Scientist: The target is a HAD-IA family hydrolase from Bacillaceae: MFLNILWDLDGTIINSLPSIASGLQKASGKDLDKEKLLSLLKINSYVVFKHFGLDDSIRVHFKEIERNIHPSEKKPFPDIEQILRESNINVIVTHKDKKSAEELLRYWRLDHYFTEILCLEDDNFPRKPEPDSYKYLHNKYHIDLVVGDRELDFIPARTLGIPTCAFQNSAIKADFHINAYKEFDIVKQSLKKES

The starting design is a minibinder of 92 residues: MNLKLEADFLGYTVTADLTVAPEIRFSEEDIKDIAQTFAWFADDYVEKVEDGELSEDSALARMEAQFIRYVELVILENGLDPTGEPTLTVTV

Predicted complex (target, then binder):
């Protein structure tokens, strides 16, 4: 069973939200409710700032802190490497800048699993949920599955009729929902039956 | 329970009819929070359309999806199960 998979990076391959939440807490100088912060970050960062009463100066300062977080603090999710190894083709679509994405994947020695990495702004594609990047990769590689953690990852996949797998987000619409990559065999077996 | 929500969106009023099962009873504070948050989502997506980041149709789709997620979070915070809830009908 060899799937062609389109991946989001942050929150899907890389467990980035805890470091982002810690960065916001540090930038604000407040002891924010971390559970609420993480839940809202999975929905919309603008609402995070409004909900916690954080102004734009914190947003600008936080972006610099986030940019300077060392790759060792942005760990891959458990068991992701085995999924990548067992896949036929892996590609990434991310809003992260190319330098940061490449450095992060190289640090964790995951870069060689990916046939193509689209960093949308640097590669001159419109941002998600515009389907352009997904169309490009689907035409080139025949994507079997999109894996992501937020609704914006799936809107373009549904437009193209590509099956979707939500990672650690049970409340968004997707064809499959998993909380850990050790569960991934269920998804693979279901896609096998459809073929 | 039915809530009617309104927000200014690109010079128009966007309305939404939010429906949840009768056993889900939002407090007055939750109702105010939900209404204000709907307006905050609209403000965010108006800015993104005006900045050229998103088309109007894409912004409305994202706003609807993200707002449903927010309402589910409020249901969970009340100790209730959001599965199959809420229903949202957006009108421009």
């Amino acid at each position: 069973m060899f799937l062609n998979i389109l991946w989001d990076l942050d929150g899907t391959i890389i467990n980035s939200l805890p470091s982002i939440a810690s960065g916001l807490q540090k930038a604000s100088g407040k002891d924010l409710d971390k559970e609420k912060l993480l839940s809202l970050l999975k929905i919309n960062s603008y609402v995070v700032f409004k909900h916690f009463g954080l102004d734009d100066s914190i947003r600008v300062h936080f972006k610099e802190i986030e940019r300077n977080i060392h790759p060792s603090e942005k760990k891959p999710f458990p068991d992701i490497e085995q999924i990548l190894r067992e896949s036929n083709i892996n590609v990434i679509v991310t809003h992260k800048d190319k330098k940061s994405a490449e450095e992060l994947l190289r640090y964790w020695r995951l870069d060689h699993y990916f046939t193509e990495i689209l960093c949308l702004e640097d590669d001159n594609f419109p941002r998600k949920p515009e389907p352009d990047s997904y169309k490009y990769l689907h035409n080139k590689y025949h994507i079997d599955l999109v894996v992501g953690d937020r609704e914006l990852d799936f809107i373009p996949a549904r437009t193209l009729g590509i099956p979707t797998c939500a990672f650690q987000n049970s409340a968004i619409k997707a064809d499959f929902h998993i909380n850990a990559y050790k569960e991934f065999d269920i998804v693979k077996q279901s896609l096998k039956k459809e073929s | 329970m039915n809530l009617k929500l309104e927000a200014d969106f690109l010079g128009y009023t966007v309305t939404a009819d939010l429906t949840v099962a009768p056993e889900i009873r939002f407090s007055e504070e939750d109702i105010k929070d939900i209404a204000q948050t709907f307006a905050w989502f609209a403000d965010d997506y108006v800015e993104k359309v005006e900045d050229g980041e998103l088309s109007e149709d894409s912004a409305l789709a994202r706003m609807e999806a993200q707002f449903i997620r927010y309402v589910e979070l409020v249901i969970l915070e009340n100790g209730l199960d959001p599965t199959g809830e809420p229903t949202l009908t957006v009108t421009v």

Where do they meet?

Colleague: The binder uses two helices. On the first, Trp40 lies against target Lys50 and His51, Phe41 covers target Ile43, Asn44 and Val47, and Asp44 hydrogen-bonds to target Asn44. On the second, Arg62, Gln66 and Arg69 form hydrogen bonds to the target, while Tyr70, Leu73 and Glu77 face the helical target residues Lys36, Ser39 and Leu40. All structures and binding outcomes here are computational estimates, and none has been measured.

Scientist: Each step modifies the best design so far, the incumbent. What does T37S+E77D do?

Colleague: It ranks far worse, so the starting design stays. Thr37, on the binder's first helix, only grazes target Val47, while Glu77 forms a salt bridge with target Lys36. The variant has no reliable bound model. Aspartate keeps the charge but may be too short for that bridge, though the two mutations cannot be judged separately.

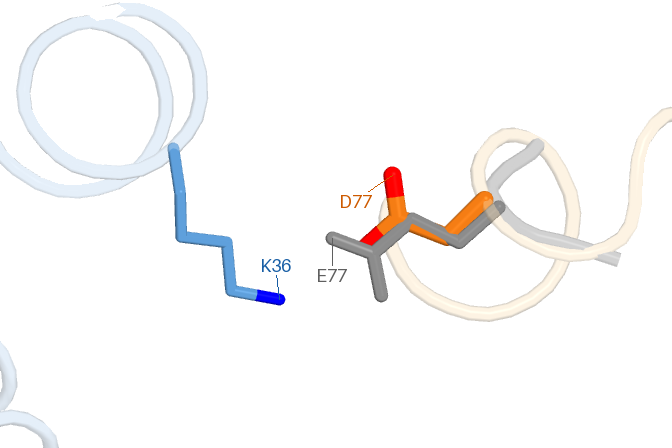
E77D near target Lys36, overlaid on the earlier pose, with the old side chain gray, the new one orange and target residues blue. These views use one predicted model apiece and draw its polar contacts as dashes; the description keeps to bonds found in a majority of the models.

Scientist: And S58Y, on the second helix?

Colleague: Predicted affinity is lower. Binder Ser58 just reaches Pro129 in a target loop, and the tyrosine variant cannot be placed with confidence. A large ring may not fit where the small serine sits.

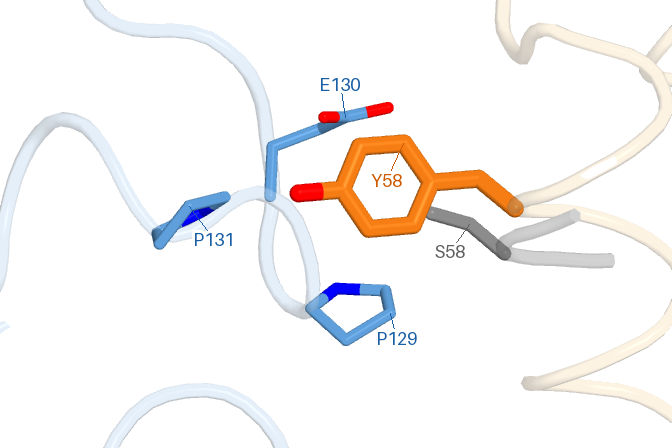
S58Y beside target Pro129, Glu130 and Pro131.

Scientist: What about E72K, farther along that helix?

Colleague: It is predicted to bind far worse. Binder Glu72 only brushes target Ala171, yet lysine leaves the binding mode uncertain. The charge reversal could matter, but so slight a contact does not explain the loss.

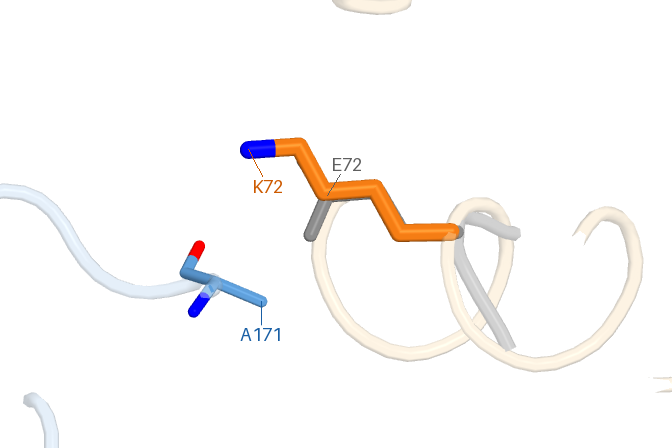
E72K near target Ala171, overlaid on the earlier pose.

Scientist: How does D44R+L73V fare?

Colleague: It underperforms badly in silico. Binder Asp44 hydrogen-bonds to target Asn44 and rests against Tyr46, while binder Leu73 spans target Lys36, Ser39 and Leu40. No dependable pose emerges for the variant. Arginine is longer and oppositely charged, and valine has less reach than leucine, so either could be responsible.

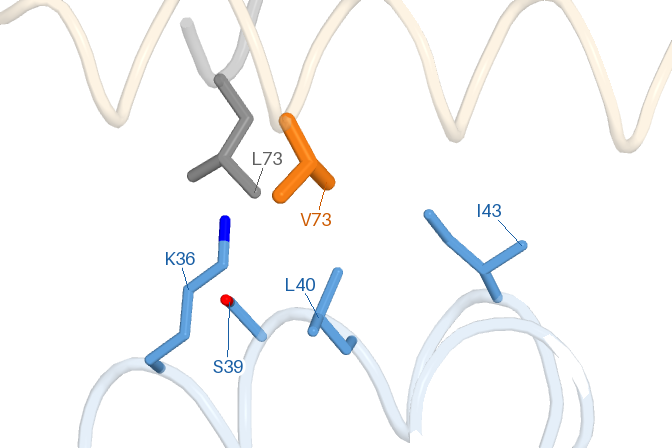
L73V with target Lys36, Ser39, Leu40 and Ile43.

Scientist: What happens with F41A+L54V?

Colleague: That pair is far inferior by the score, and its placement is uncertain. Alanine removes the ring covering target Ile43, Asn44 and Val47, whereas Leu54, in a binder loop, only skims target Lys128 and Pro129. Lost hydrophobic packing at 41 is a plausible cause, but this step does not isolate it.

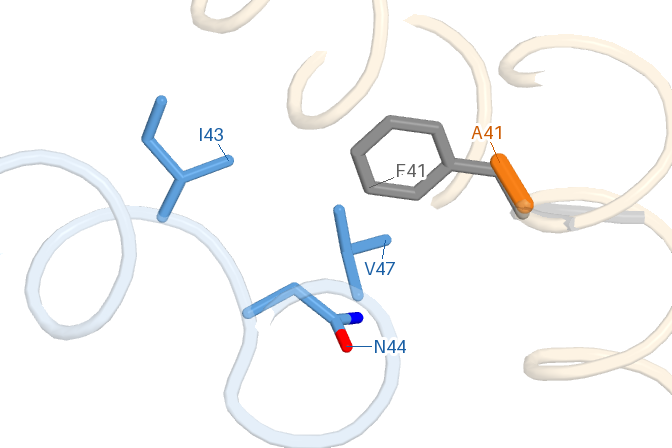
F41A against target Ile43, Asn44 and Val47, overlaid on the earlier pose.

Scientist: And L73K alone?

Colleague: It ranks far worse, leaving the starting design as the incumbent. Leucine offers a branched, nonpolar surface to target Lys36, Ser39 and Leu40, and lysine gives no convincing complex. It probably packs less well, and its charge may repel target Lys36.

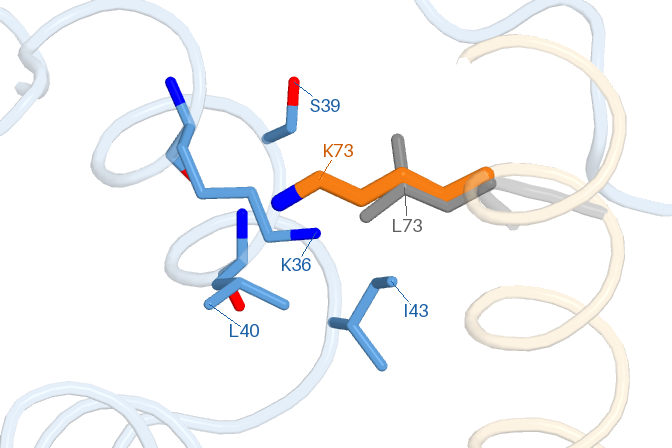
L73K with target Lys36, Ser39, Leu40 and Ile43, overlaid on the earlier pose.

Scientist: What comes of F41L+D43E, both on the first helix?

Colleague: It is predicted to bind better and becomes the incumbent. Binder Asp43 hardly reaches target Tyr46, but the longer Glu43 hydrogen-bonds to it and lies against it. Binder Leu41 keeps target Asn44 and Val47 while giving up Ile43. Elsewhere, binder Thr37, Trp40 and Tyr70 gain packing against target Val47, Tyr46 and Ile43 respectively, and binder Leu73 loses target Leu40. Glutamate's reach and leucine's smaller size may both contribute.

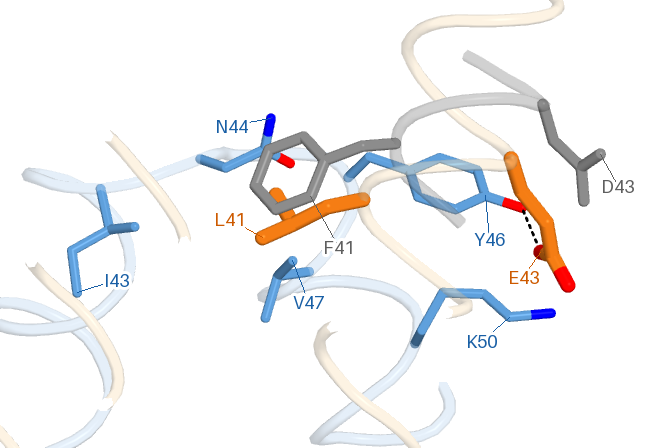
F41L and D43E with target Ile43, Asn44, Tyr46, Val47 and Lys50.

Scientist: On that background, what does E72N do?

Colleague: The ranking is essentially unchanged, so Glu72 stays. Glutamate's faint contact with target Ala171 gives way to no consistent contact for asparagine. A negative charge therefore seems dispensable here, despite the result with lysine.

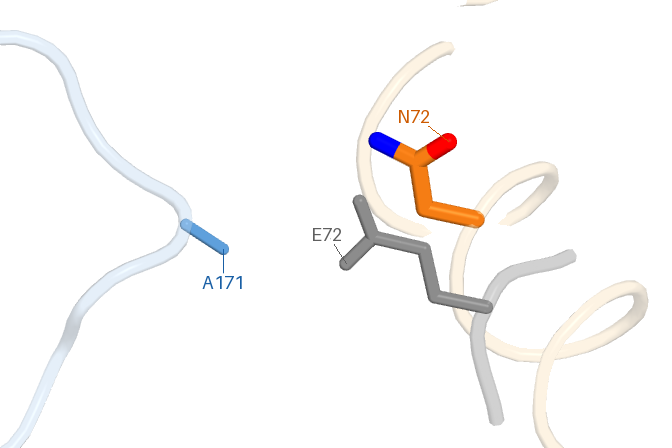
E72N beside target Ala171.

Scientist: How about Q66F+Y70V, on the second helix?

Colleague: Predicted affinity is far lower, with no trustworthy pose. Binder Gln66 hydrogen-bonds to target Asn44 and the backbone of Ile43, while binder Tyr70 covers target Leu40 and Ile43. Phenylalanine's side chain cannot make those bonds, and valine offers much less surface than tyrosine. Either loss could account for the result.

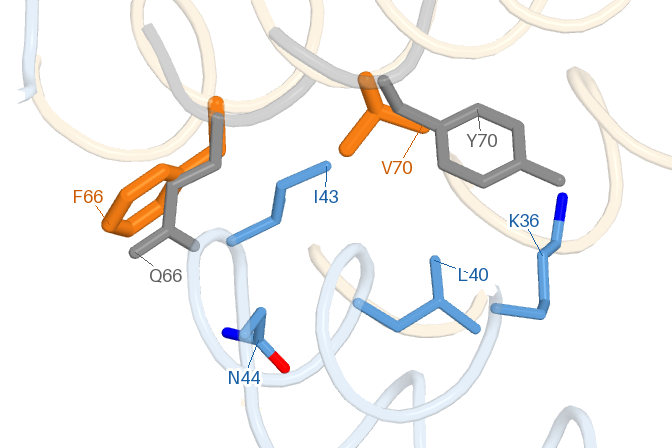
Q66F and Y70V with target Lys36, Leu40, Ile43 and Asn44, overlaid on the earlier pose.

Scientist: And T37Y+L54Y?

Colleague: It ranks far worse. In the incumbent, Thr37 sits against target Val47 and Leu54 grazes target Pro129. With tyrosines at both, the complex is no longer modelled confidently. The added bulk may crowd either site.

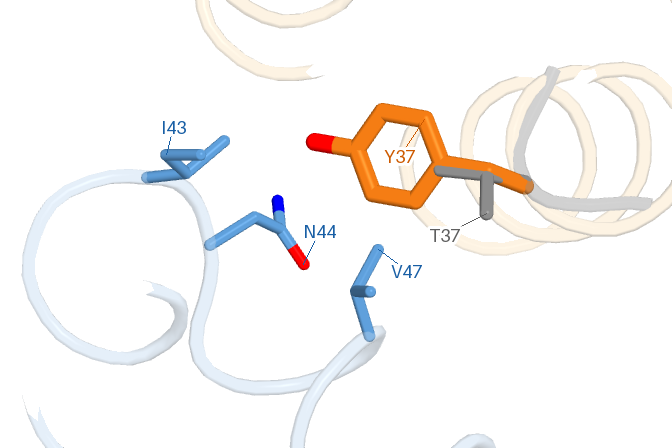
T37Y near target Ile43, Asn44 and Val47, overlaid on the earlier pose.

Scientist: What about Y45F+L76D, one on each helix?

Colleague: It is about level by the score and is not kept. Binder residue 45 only brushes target Asn44, with or without its hydroxyl, and residue 76 has no lasting target contact as leucine or aspartate. Both appear peripheral to the interface.

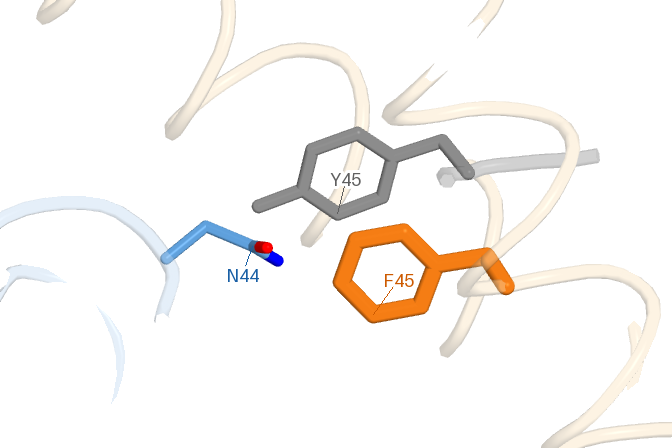
Y45F beside target Asn44.

Scientist: What does R62E do on the second helix?

Colleague: It outperforms the incumbent by a wide margin in silico and replaces it. Binder Arg62 rests against target Pro129 and Leu152. Glu62 instead forms a salt bridge with target Arg150 and hydrogen-bonds to the backbone of Glu151 and Leu152, packing against both. A carboxylate can pair with arginine and accept bonds from backbone amides, which likely explains the preference. Binder Leu54 and Ile68 also gain contact with target Leu152 and Ala171 respectively, and binder Arg69 bonds to the backbone of target Gln168.

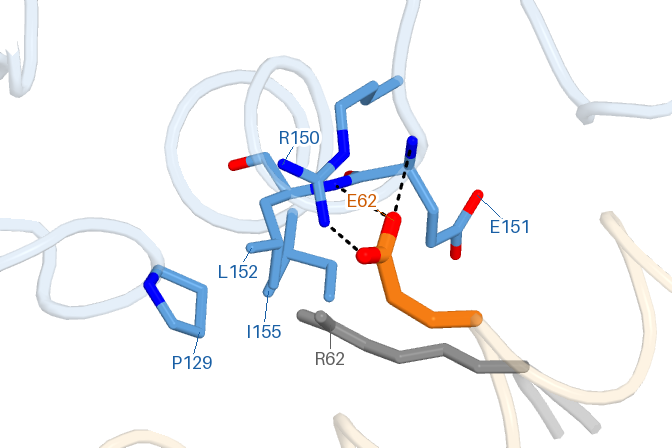
R62E with target Pro129, Arg150, Glu151, Leu152 and Ile155.

Scientist: How does E53K+R69K compare?

Colleague: It is predicted to bind worse, and the pose changes. Glu53, in a binder loop, has a salt bridge to target Arg127, whereas Lys53 merely grazes target Glu121. Binder Arg69 hydrogen-bonds to the backbones of target Lys42 and Gln168, whereas Lys69 only skims target Ile43 and Asn44. Lysine may be unable to bridge as arginine's broad guanidinium group does, but the lost salt bridge could matter as much.

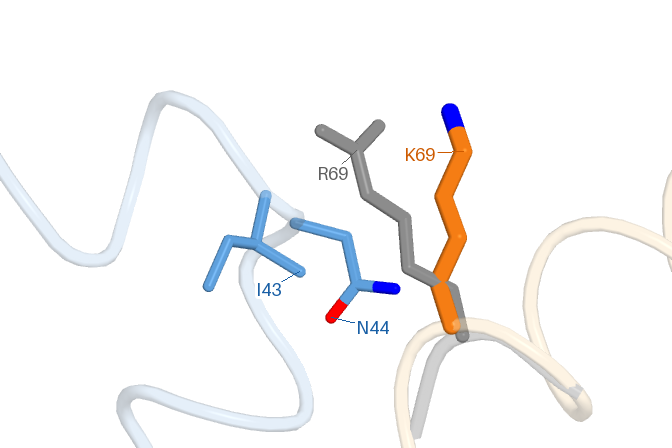
R69K near target Ile43 and Asn44, with the old binder overlaid on the new pose.

Scientist: And I68R+E72H, on the second helix?

Colleague: This pair ranks better and is carried forward. Binder Arg68 lies against target Ala171, as isoleucine does. Binder Glu72, which by now hydrogen-bonds to target Ser170, becomes a histidine resting on Ser170 and Ala171. Binder Ala65 gains packing with target Glu151, while Glu62 loses its bond to that residue's backbone. Binder Gln66 gains a bond to the target's Lys42 backbone but loses its Asn44 bond and Ile43 packing. Better coverage of the target loop may outweigh the losses, though neither mutation can take sole credit.

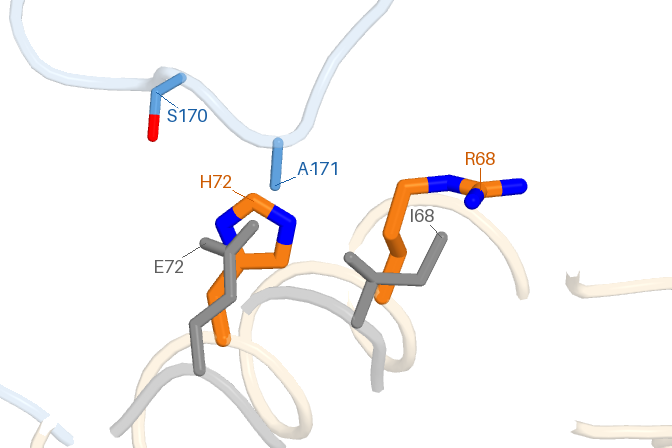
I68R and E72H with target Ser170 and Ala171.

Scientist: What is the result for E43V+L73S?

Colleague: It is far inferior by the score, and no reliable pose remains. Valine cannot reproduce binder Glu43's hydrogen bond to target Tyr46, and serine removes most of the side chain that binder Leu73 lays against target Ser39. Both helices may lose some grip.

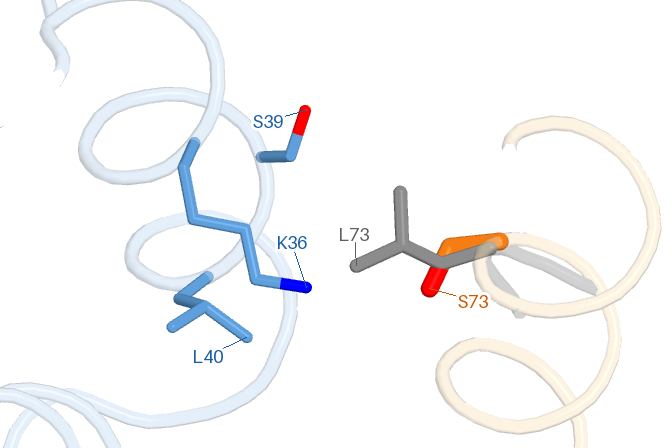
L73S with target Lys36, Ser39 and Leu40, overlaid on the earlier pose.

Scientist: How does W40D+E53Y do?

Colleague: Its predicted affinity is lower. Binder Trp40 spreads over target Tyr46, Val47, Lys50 and His51, while Asp40 keeps only Tyr46 and Lys50. Binder Tyr53 still lies against target Arg127 but cannot form glutamate's salt bridge. Reduced coverage, lost charge pairing or both could be the cause.

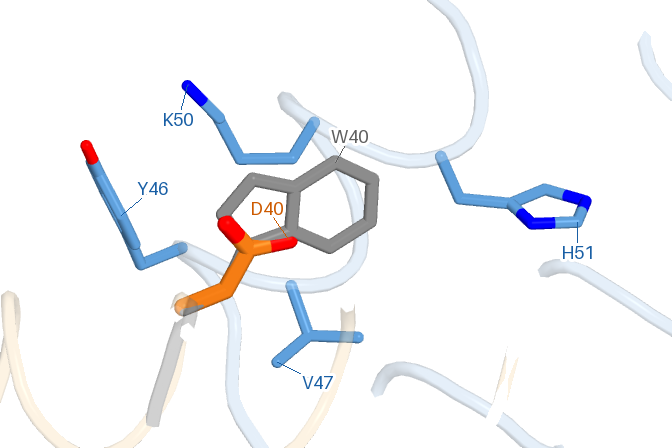
W40D with target Tyr46, Val47, Lys50 and His51.

Scientist: And A61H+L73H, both on the second helix?

Colleague: It underperforms in silico, so the incumbent stands. Binder residue 61 only brushes target Glu151 and Ile155 in either form. Binder His73 meets target Leu40 instead of Ser39, and binder Trp40 loses target Val47. The more polar ring may suit position 73 less well than leucine, although an effect of His61 cannot be excluded.

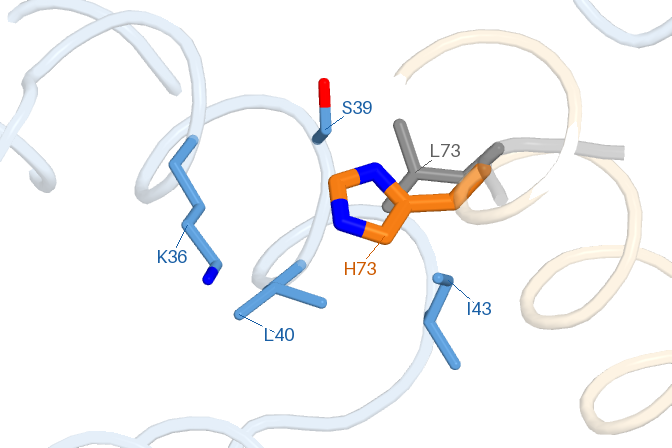
L73H with target Lys36, Ser39, Leu40 and Ile43.

Scientist: Which design is best overall?

Colleague: The one carrying F41L+D43E+R62E+I68R+E72H, which ranks far better than the start and has a confidently predicted interface: MNLKLEADFLGYTVTADLTVAPEIRFSEEDIKDIAQTFAWLAEDYVEKVEDGELSEDSALAEMEAQFRRYVHLVILENGLDPTGEPTLTVTV

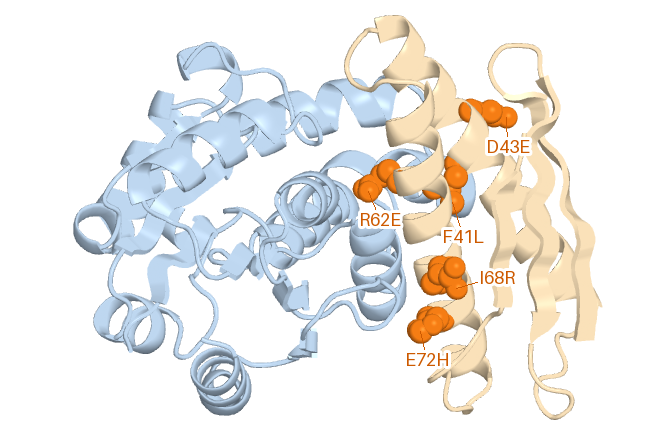
The whole final complex, with the target pale blue, the binder pale orange and side chains that differ from the start as orange spheres.

Scientist: So what does this target want from a binder?

Colleague: The predictions most clearly favor glutamate at binder position 62, facing target Arg150 and the nearby backbone, and leucine at 73, against the target helix around Ser39. Single mutations support both.

The other preferences rest on paired mutations and are less certain. On the first helix, the predictions favor aromatic Trp40, hydrophobic Leu41 and hydrogen-bonding Glu43 and Asp44, covering the target from Asn44 to His51. On the second, they favor Gln66 and Arg69 for bonds to the target backbone, Tyr70 over target Leu40 and Ile43, and Arg68 with His72 against target Ala171. Binder Glu53 and Glu77 supply acidic partners for target Arg127 and Lys36.

The predictions argue against lysine at binder position 72 or 73 and tyrosine at 58. More tentatively, they disfavor bulky rings at 37 and 54, and replacing the packing residues at 40, 41, 70 or 73 with small side chains.